# Side-chain replacements in a minibinder against a bacterial DUF86 domain-containing protein

Target sequence: MSKRSDAVYLEDIRDAIGKIESYVKGMNIDSFSDDWKTIDAVVRNLSVIGEAVNNLSDETKLRSPEVSWHEIIGMRNKIVHEYFGVDQEVLWKTVQDDLPNLKEMLSKIQKTD

Starting binder sequence: MLTRSEKMQAIDDDHDRKKTAAQEKLNALKADPNATEEELQAAKQEKVEIYAEFERKVKELLQ

Folding the sequences together gives this model.
């Protein structure tokens, strides 16, 4: 089977993070919580991140054990299944704290390959 | 031929149009003292279906 694709999936993750960062630029928790369009766009891109992580090879994931791959997948699944019950503060913290950390860790993967 | 990024953007754009219309409908029903529970539940279900379609399109694109 052709192995096209960890680099492609890593790019998908990076692009989705970039979109989220662009969407929330200049916001705070209060303005974010009042903006259902932005919340929806962020949730969609978290789903893209989770799906791309699902497609990453086990080899790539094992080379980067500092990344909590399972928690990234679980995060999207909780958000998707509980859309109206999503804690907006938790979502905001994910965007502000977890995504920049993931972005930094991903840049190290691409440099070693 | 569209790139992977352009295909993803098209999926996003289509979803955004559908979700905006569905969310505005739900918001109007929530503000309407005459709205029935059936109408509210149908509008919520429409949003669920729109999101599920987005998920299927993303899964297919990333395969």
């Amino acid at each position: 089977m052709s192995k096209r694709s960890d680099a492609v999936y890593l790019e998908d993750i990076r692009d989705a993070i970039g979109k989220i960062e662009s969407y929330v630029k200049g916001m705070n928790i209060d303005s974010f919580s009042d903006d259902w369009k932005t919340i929806d766009a962020v949730v969609r891109n978290l789903s893209v991140i989770g799906e791309a992580v699902n497609n990453l090879s086990d080899e790539t994931k094992l080379r980067s054990p500092e990344v909590s791959w399972h928690e990234i997948i679980g995060m999207r699944n909780k958000i998707v299944h509980e859309y109206f019950g999503v804690d907006q503060e938790v979502l905001w913290k994910t965007v502000q704290d977890d995504l920049p950390n993931l972005k930094e860790m991903l840049s190290k993967i691409q440099k070693t390959d | 031929m569209l790139t992977r990024s352009e295909k993803m953007q098209a999926i996003d754009d289509d979803h955004d149009r559908k979700k905006t219309a569905a969310q505005e409908k739900l918001n109007a029903l929530k503000a309407d003292p005459n709205a029935t529970e059936e109408e509210l539940q149908a509008a919520k279900q429409e949003k669920v279906e729109i999101y599920a379609e987005f998920e299927r399109k993303v899964k297919e694109l990333l395969q």

All structures and binding effects described here are computational predictions, not measurements.

## 1. Q23R

Binder Q23, in helix 1, rests against target W36. Its replacement with arginine is predicted to weaken binding greatly, and the starting sequence remains the working design. The variant has no reliable bound pose. A long, charged side chain may fit poorly beside this indole ring.

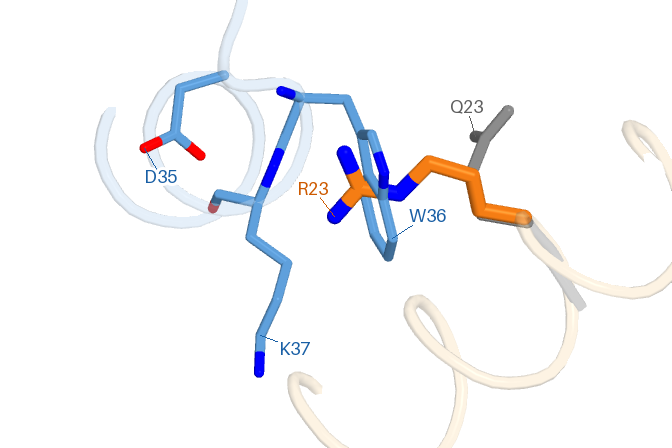
Q23R is overlaid on the earlier pose near target D35, W36 and K37, with the old side chain gray, the new one orange and target residues blue. These views use one predicted model apiece and draw its polar contacts as dashes; the description keeps to bonds found in a majority of the models.

## 2. L62H

Near the end of helix 2, binder L62 contacts target Y9, E51 and A52, and its backbone hydrogen-bonds to Y9. Histidine here is strongly disfavored by the calculation and is not kept. No dependable pose emerges, possibly because a rigid, polar ring cannot reproduce leucine's nonpolar fit.

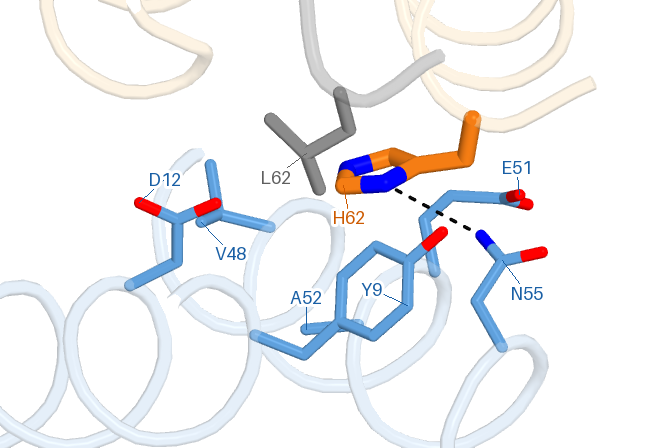
L62H is shown with target Y9, D12, V48, E51, A52 and N55.

## 3. D12W

Binder D12, in helix 1, forms salt bridges with target K19 and R44. The tryptophan design underperforms by a wide margin in silico and is discarded. Its placement on the target is uncertain. The replacement probably fails by removing the countercharge for two basic residues while adding considerable bulk.

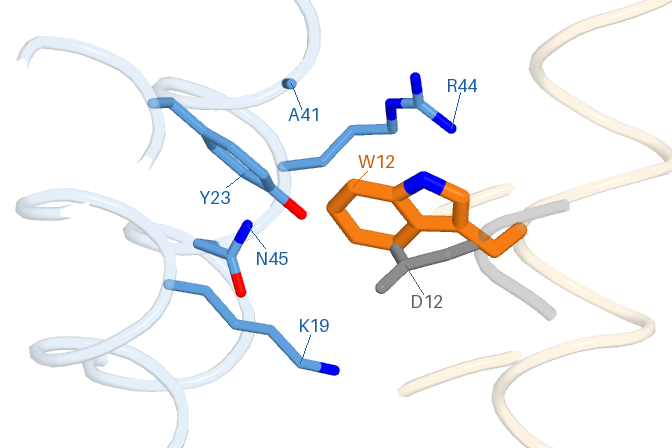
D12W is shown with target K19, Y23, A41, R44 and N45.

## 4. K59Q

Binder K59 lies against target E51 from helix 2. Glutamine is predicted to weaken binding sharply, so lysine stays. The complex cannot be modelled with confidence. Although K59 makes no salt bridge in the starting model, its positive charge may complement the nearby glutamate.

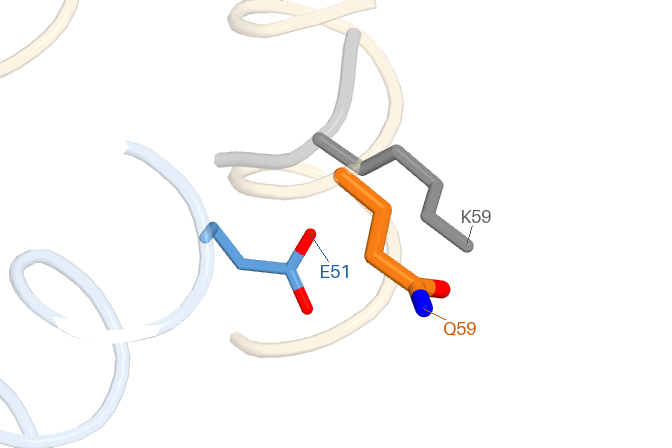
K59Q is shown beside target E51.

## 5. D16N

Binder D16, in helix 1, only grazes target K37 and R44. The calculation disfavors asparagine, and the working design is unchanged. N16 gains a hydrogen bond to target R44, and binder V48 meets target F84. These gains do not explain the result, but losing a negative charge near two basic side chains could.

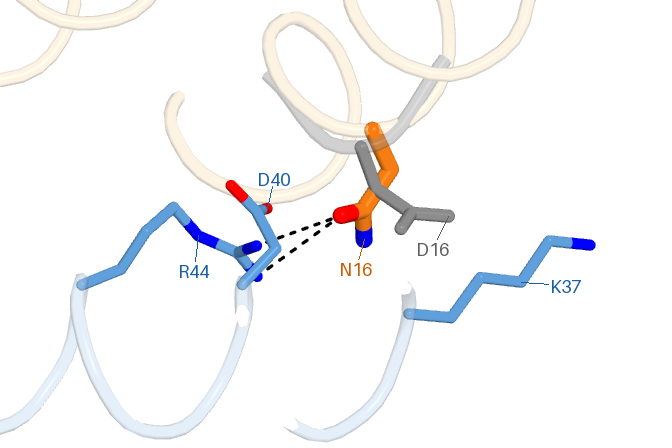
D16N is shown with target K37, D40 and R44.

## 6. F54L

The ring of binder F54, in helix 2, sits against target R44 and V48. With leucine, the design greatly underperforms in silico and is dropped. No trustworthy pose is obtained. The smaller side chain probably cannot cover both the arginine and the valine as a broad aromatic ring does.

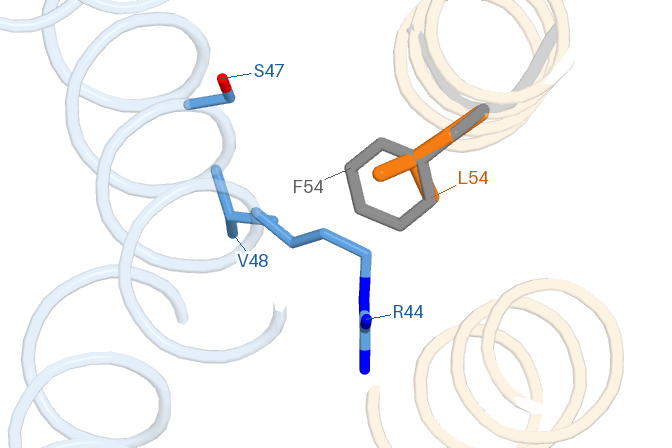
L54 from F54L is placed on the earlier pose with target R44, S47 and V48.

## 7. L62N

This design puts asparagine in place of binder L62, the neighbor of target Y9, E51 and A52. A large loss of binding is predicted, and leucine is retained. As with histidine, the binder finds no well-defined pose, which suggests that this site needs a nonpolar side chain.

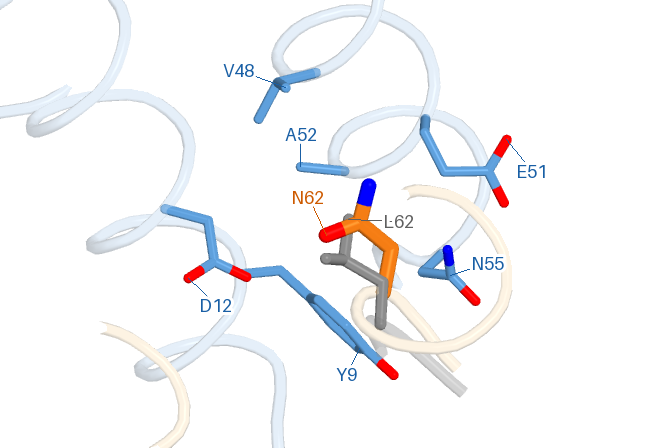
L62N is superimposed on the earlier pose among target Y9, D12, V48, E51, A52 and N55.

## 8. E55Q

Binder E55, in helix 2, hydrogen-bonds to target S47 and forms a salt bridge with target R76. Glutamine leaves predicted binding essentially unchanged and is not adopted. Q55 loses the salt bridge but keeps the S47 bond and touches target V80, while binder V48 reaches target F84. The charge thus appears dispensable when hydrogen bonding is preserved.

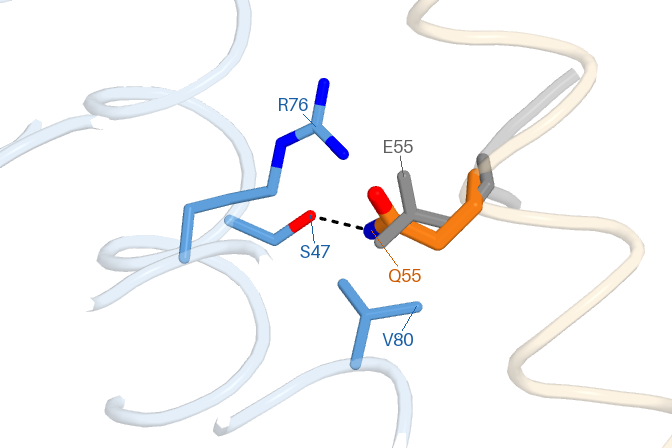
E55Q is shown with target S47, R76 and V80.

## 9. Q23H

Histidine replaces binder Q23, which leans on target W36. The replacement is predicted to strengthen binding, and this variant becomes the working design. H23 keeps the W36 contact and adds a hydrogen bond to it. A compact polar ring seems to suit the indole better than glutamine or arginine does. Binder V48 also contacts target F84, but it does so in designs 5 and 8 without evident benefit.

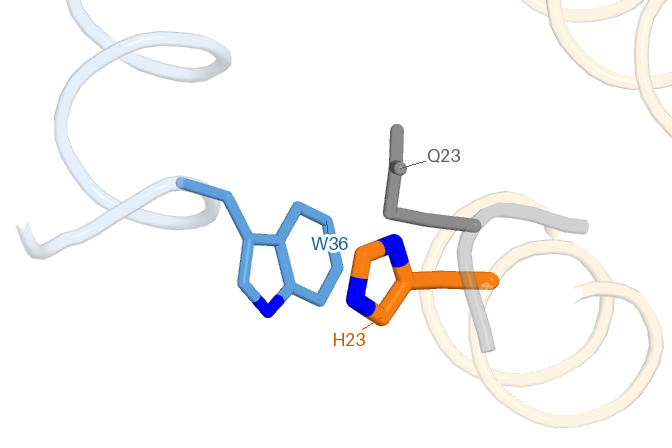
Q23H is shown beside target W36.

## 10. K19M

In the working design, binder K19 on helix 1 forms a salt bridge with target D40 and a hydrogen bond with target Y83. The methionine design outperforms it in silico and is carried forward, now containing K19M+Q23H. M19 gives up both polar bonds and settles against target W36. Binder K44 and K47 gain contact with target F84, although binder D16 comes close to the like-charged target D40. Nonpolar contact around these aromatic residues may be worth more than the lost bonds.

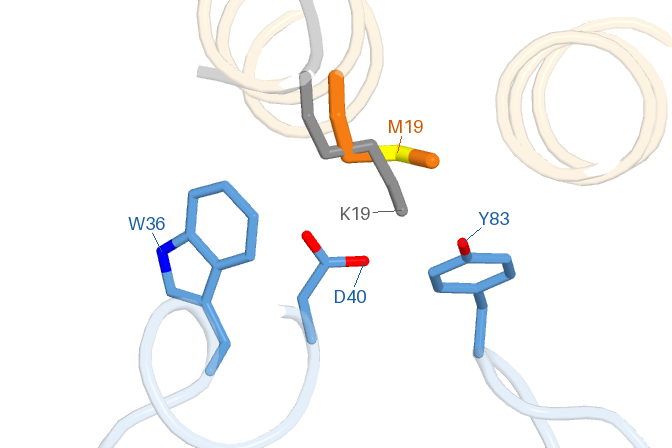
K19M is shown with target W36, D40 and Y83.

## 11. R4Y

Binder R4, early in helix 1, contacts target V8 and forms a salt bridge with target D12, but also lies near the positive charge of target R4. The calculation shows no clear preference for tyrosine, so arginine stays. Y4 rests on target R4 instead. Binder M8 and F54 lose contact with target V48, and binder D12 loses its salt bridge to target K19. Relief of charge repulsion may offset these losses.

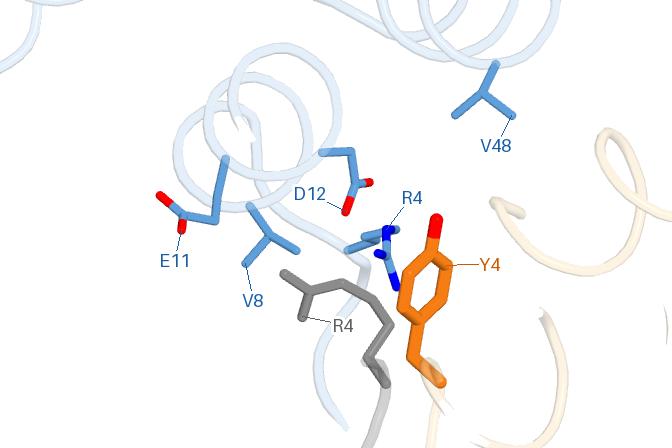
R4Y is shown with target R4, V8, E11, D12 and V48.

## 12. L61A+Q63I

Binder L61, in helix 2, makes a backbone hydrogen bond to target R4, while the terminal Q63 only brushes target R4, Y9, E51 and N55. The pair of replacements is heavily disfavored by the calculation and is set aside. A61 loses the hydrogen bond, and neither new residue makes substantial target contact. Binder K44 separates from target F84, and binder F54 from target V48. Helix 2 may be less securely seated, though neither replacement can be blamed individually.

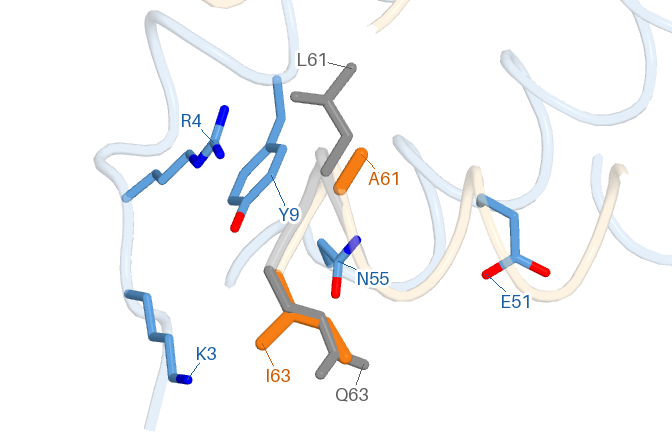
L61A+Q63I is shown with target K3, R4, Y9, E51 and N55.

## 13. H15N

Binder H15, in helix 1, hydrogen-bonds to target D40 and lies against target R44. The asparagine design performs about equally in silico, and histidine is kept. N15 retains the R44 contact without the D40 bond. At target K19, a hydrogen bond from binder Q9 takes the place of the salt bridge from binder D12. The bond from position 15 to D40 therefore seems nonessential.

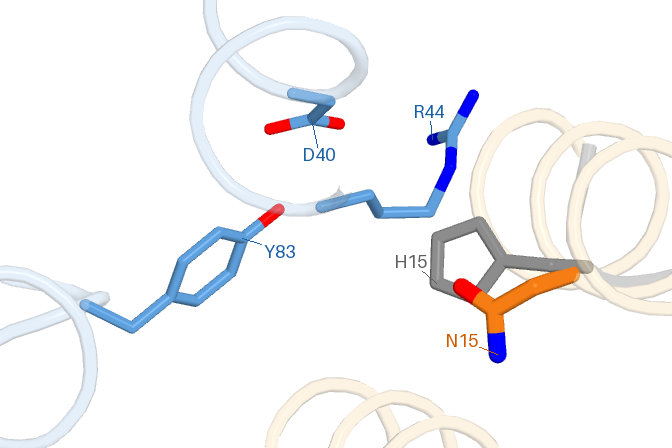
H15N is shown with target D40, R44 and Y83.

## 14. R4A+Y51I

Binder R4 engages target V8 and D12 near target R4, and binder Y51, in helix 2, spans target V43, R44 and Y83. Together, the replacements are predicted to weaken binding, and neither is retained. A4 scarcely reaches target R4, and I51 keeps only the Y83 contact. Reduced coverage of the target is a plausible cause, but the two effects cannot be separated.

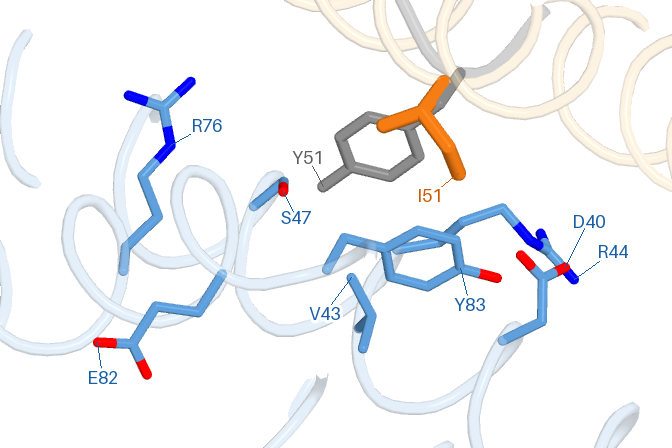
Y51I from this design is shown with target D40, V43, R44, S47, R76, E82 and Y83.

## 15. H15D

Aspartate replaces binder H15, the partner of target D40 and R44. This design underperforms in silico and is not taken further. D15 forms a salt bridge with target R44, and binder D16 and T20 gain polar bonds to target K37, but the D40 bond and the bridge from binder D12 to target K19 disappear. Since neutral asparagine tolerates those same losses, the likely liability is a negative charge near target D40.

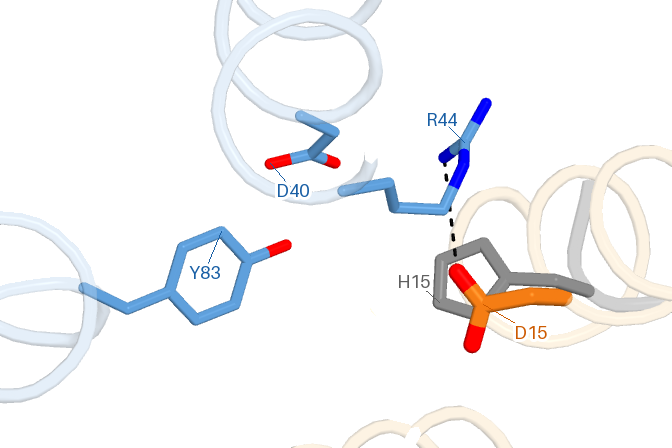
H15D is shown with target D40, R44 and Y83.

## 16. L26T+L62N

Binder L26, in helix 1, has only marginal contact with target F84. Binder L62 now contacts target E51 and A52 and hydrogen-bonds through its backbone to target Y9. The calculation disfavors the combination, leaving the working design as it is. T26 has no persistent target contact, N62 only lies against Y9, and binder V58 loses target V48. Design 7 points to N62 as a likely contributor, although it uses a different background and L26T is untested alone.

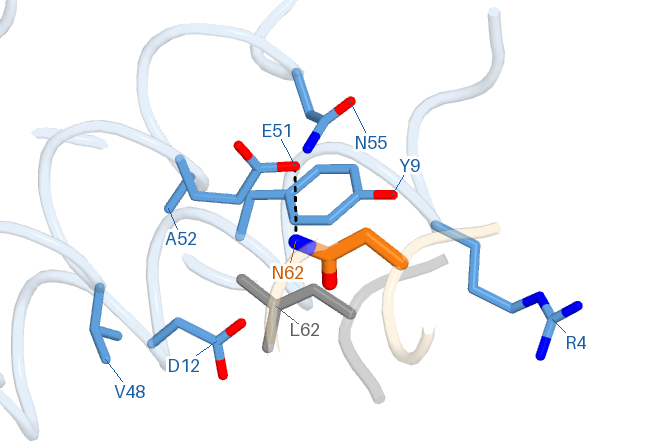
L62N from this design is shown with target R4, Y9, D12, V48, E51, A52 and N55.

## 17. L61W+L62M

Binder L61 and L62 make backbone hydrogen bonds to target R4 and Y9, respectively, and L62 also touches target E51 and A52. The double replacement is predicted to strengthen binding and joins K19M+Q23H in the working design. W61 keeps the R4 bond and adds contact with target D12. M62 bonds through its backbone to both R4 and Y9 and fits against target Y9, V48, E51 and A52, while binder M8 loses target V48. These large, mostly nonpolar side chains probably fill the site more completely, but the credit belongs to the pair.

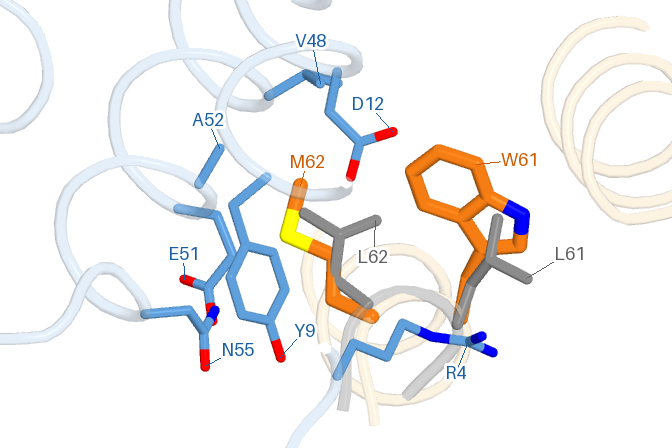
L61W+L62M is shown with target R4, Y9, D12, V48, E51, A52 and N55.

## 18. M19N

In the current working design, binder M19 makes only faint contact with target W36, D40 and Y83. Asparagine is strongly disfavored by the calculation, so methionine stays. N19 hydrogen-bonds to target D40 and binder T20 meets target W36, but binder D16 loses a salt bridge to target R44. Both lysine and asparagine bond to D40 yet fare worse than methionine. This suggests a preference for a nonpolar side chain, although the sparse contacts of M19 do not explain the size of the effect.

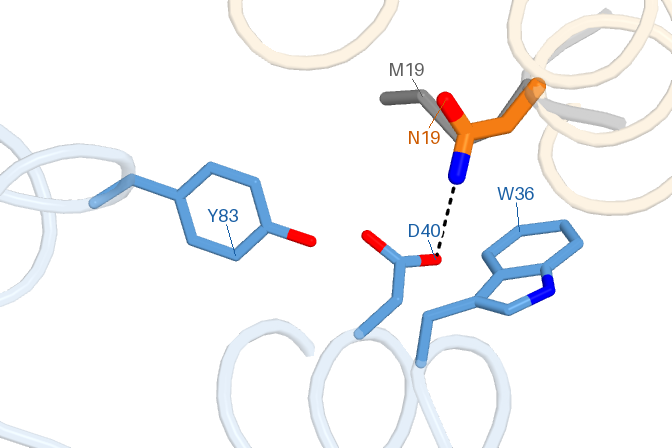
M19N is shown with target W36, D40 and Y83.

## The best design and what the predictions favor

The best design is design 17, which carries K19M+Q23H+L61W+L62M. It greatly outperforms the starting binder in silico, and its interface is modelled with confidence.

Final binder sequence: MLTRSEKMQAIDDDHDRKMTAAHEKLNALKADPNATEEELQAAKQEKVEIYAEFERKVKEWMQ

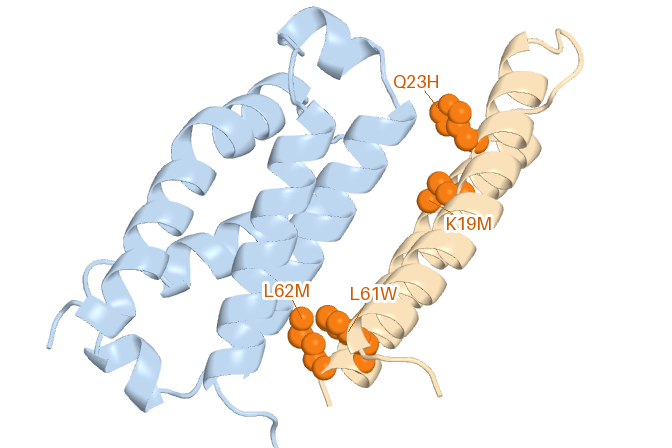
The whole final complex is shown with the target pale blue, the binder pale orange and the side chains that differ from the start as orange spheres.

Around target R44, the predictions favor acidic and aromatic partners. Binder D12 pairs with target K19 and R44, binder D16 also pairs with R44, and binder F54 covers R44 and target V48. Binder Y51 spans target V43, R44 and Y83, though it is never tested alone. Beside target W36, the calculation prefers a compact histidine ring at binder position 23 and nonpolar methionine at position 19.

Along helix 2, the predictions favor lysine at binder position 59, next to target E51, and the large W61 and M62 pair against target R4, Y9, D12, V48, E51 and A52. Binder V58 also contacts target V48 and E51, and binder K44, K47 and V48 lie against target F84. Positions 4, 15 and 55 are more permissive, accepting tyrosine, asparagine and glutamine, respectively, with little predicted change.

The predictions argue against polar side chains at binder position 62, leucine at 54, arginine at 23, asparagine at 19, tryptophan at 12, loss of charge at 16 or 59, and added negative charge at 15. A new hydrogen bond or salt bridge is not enough by itself, since D16N, H15D and M19N each gain one and are all predicted to weaken binding.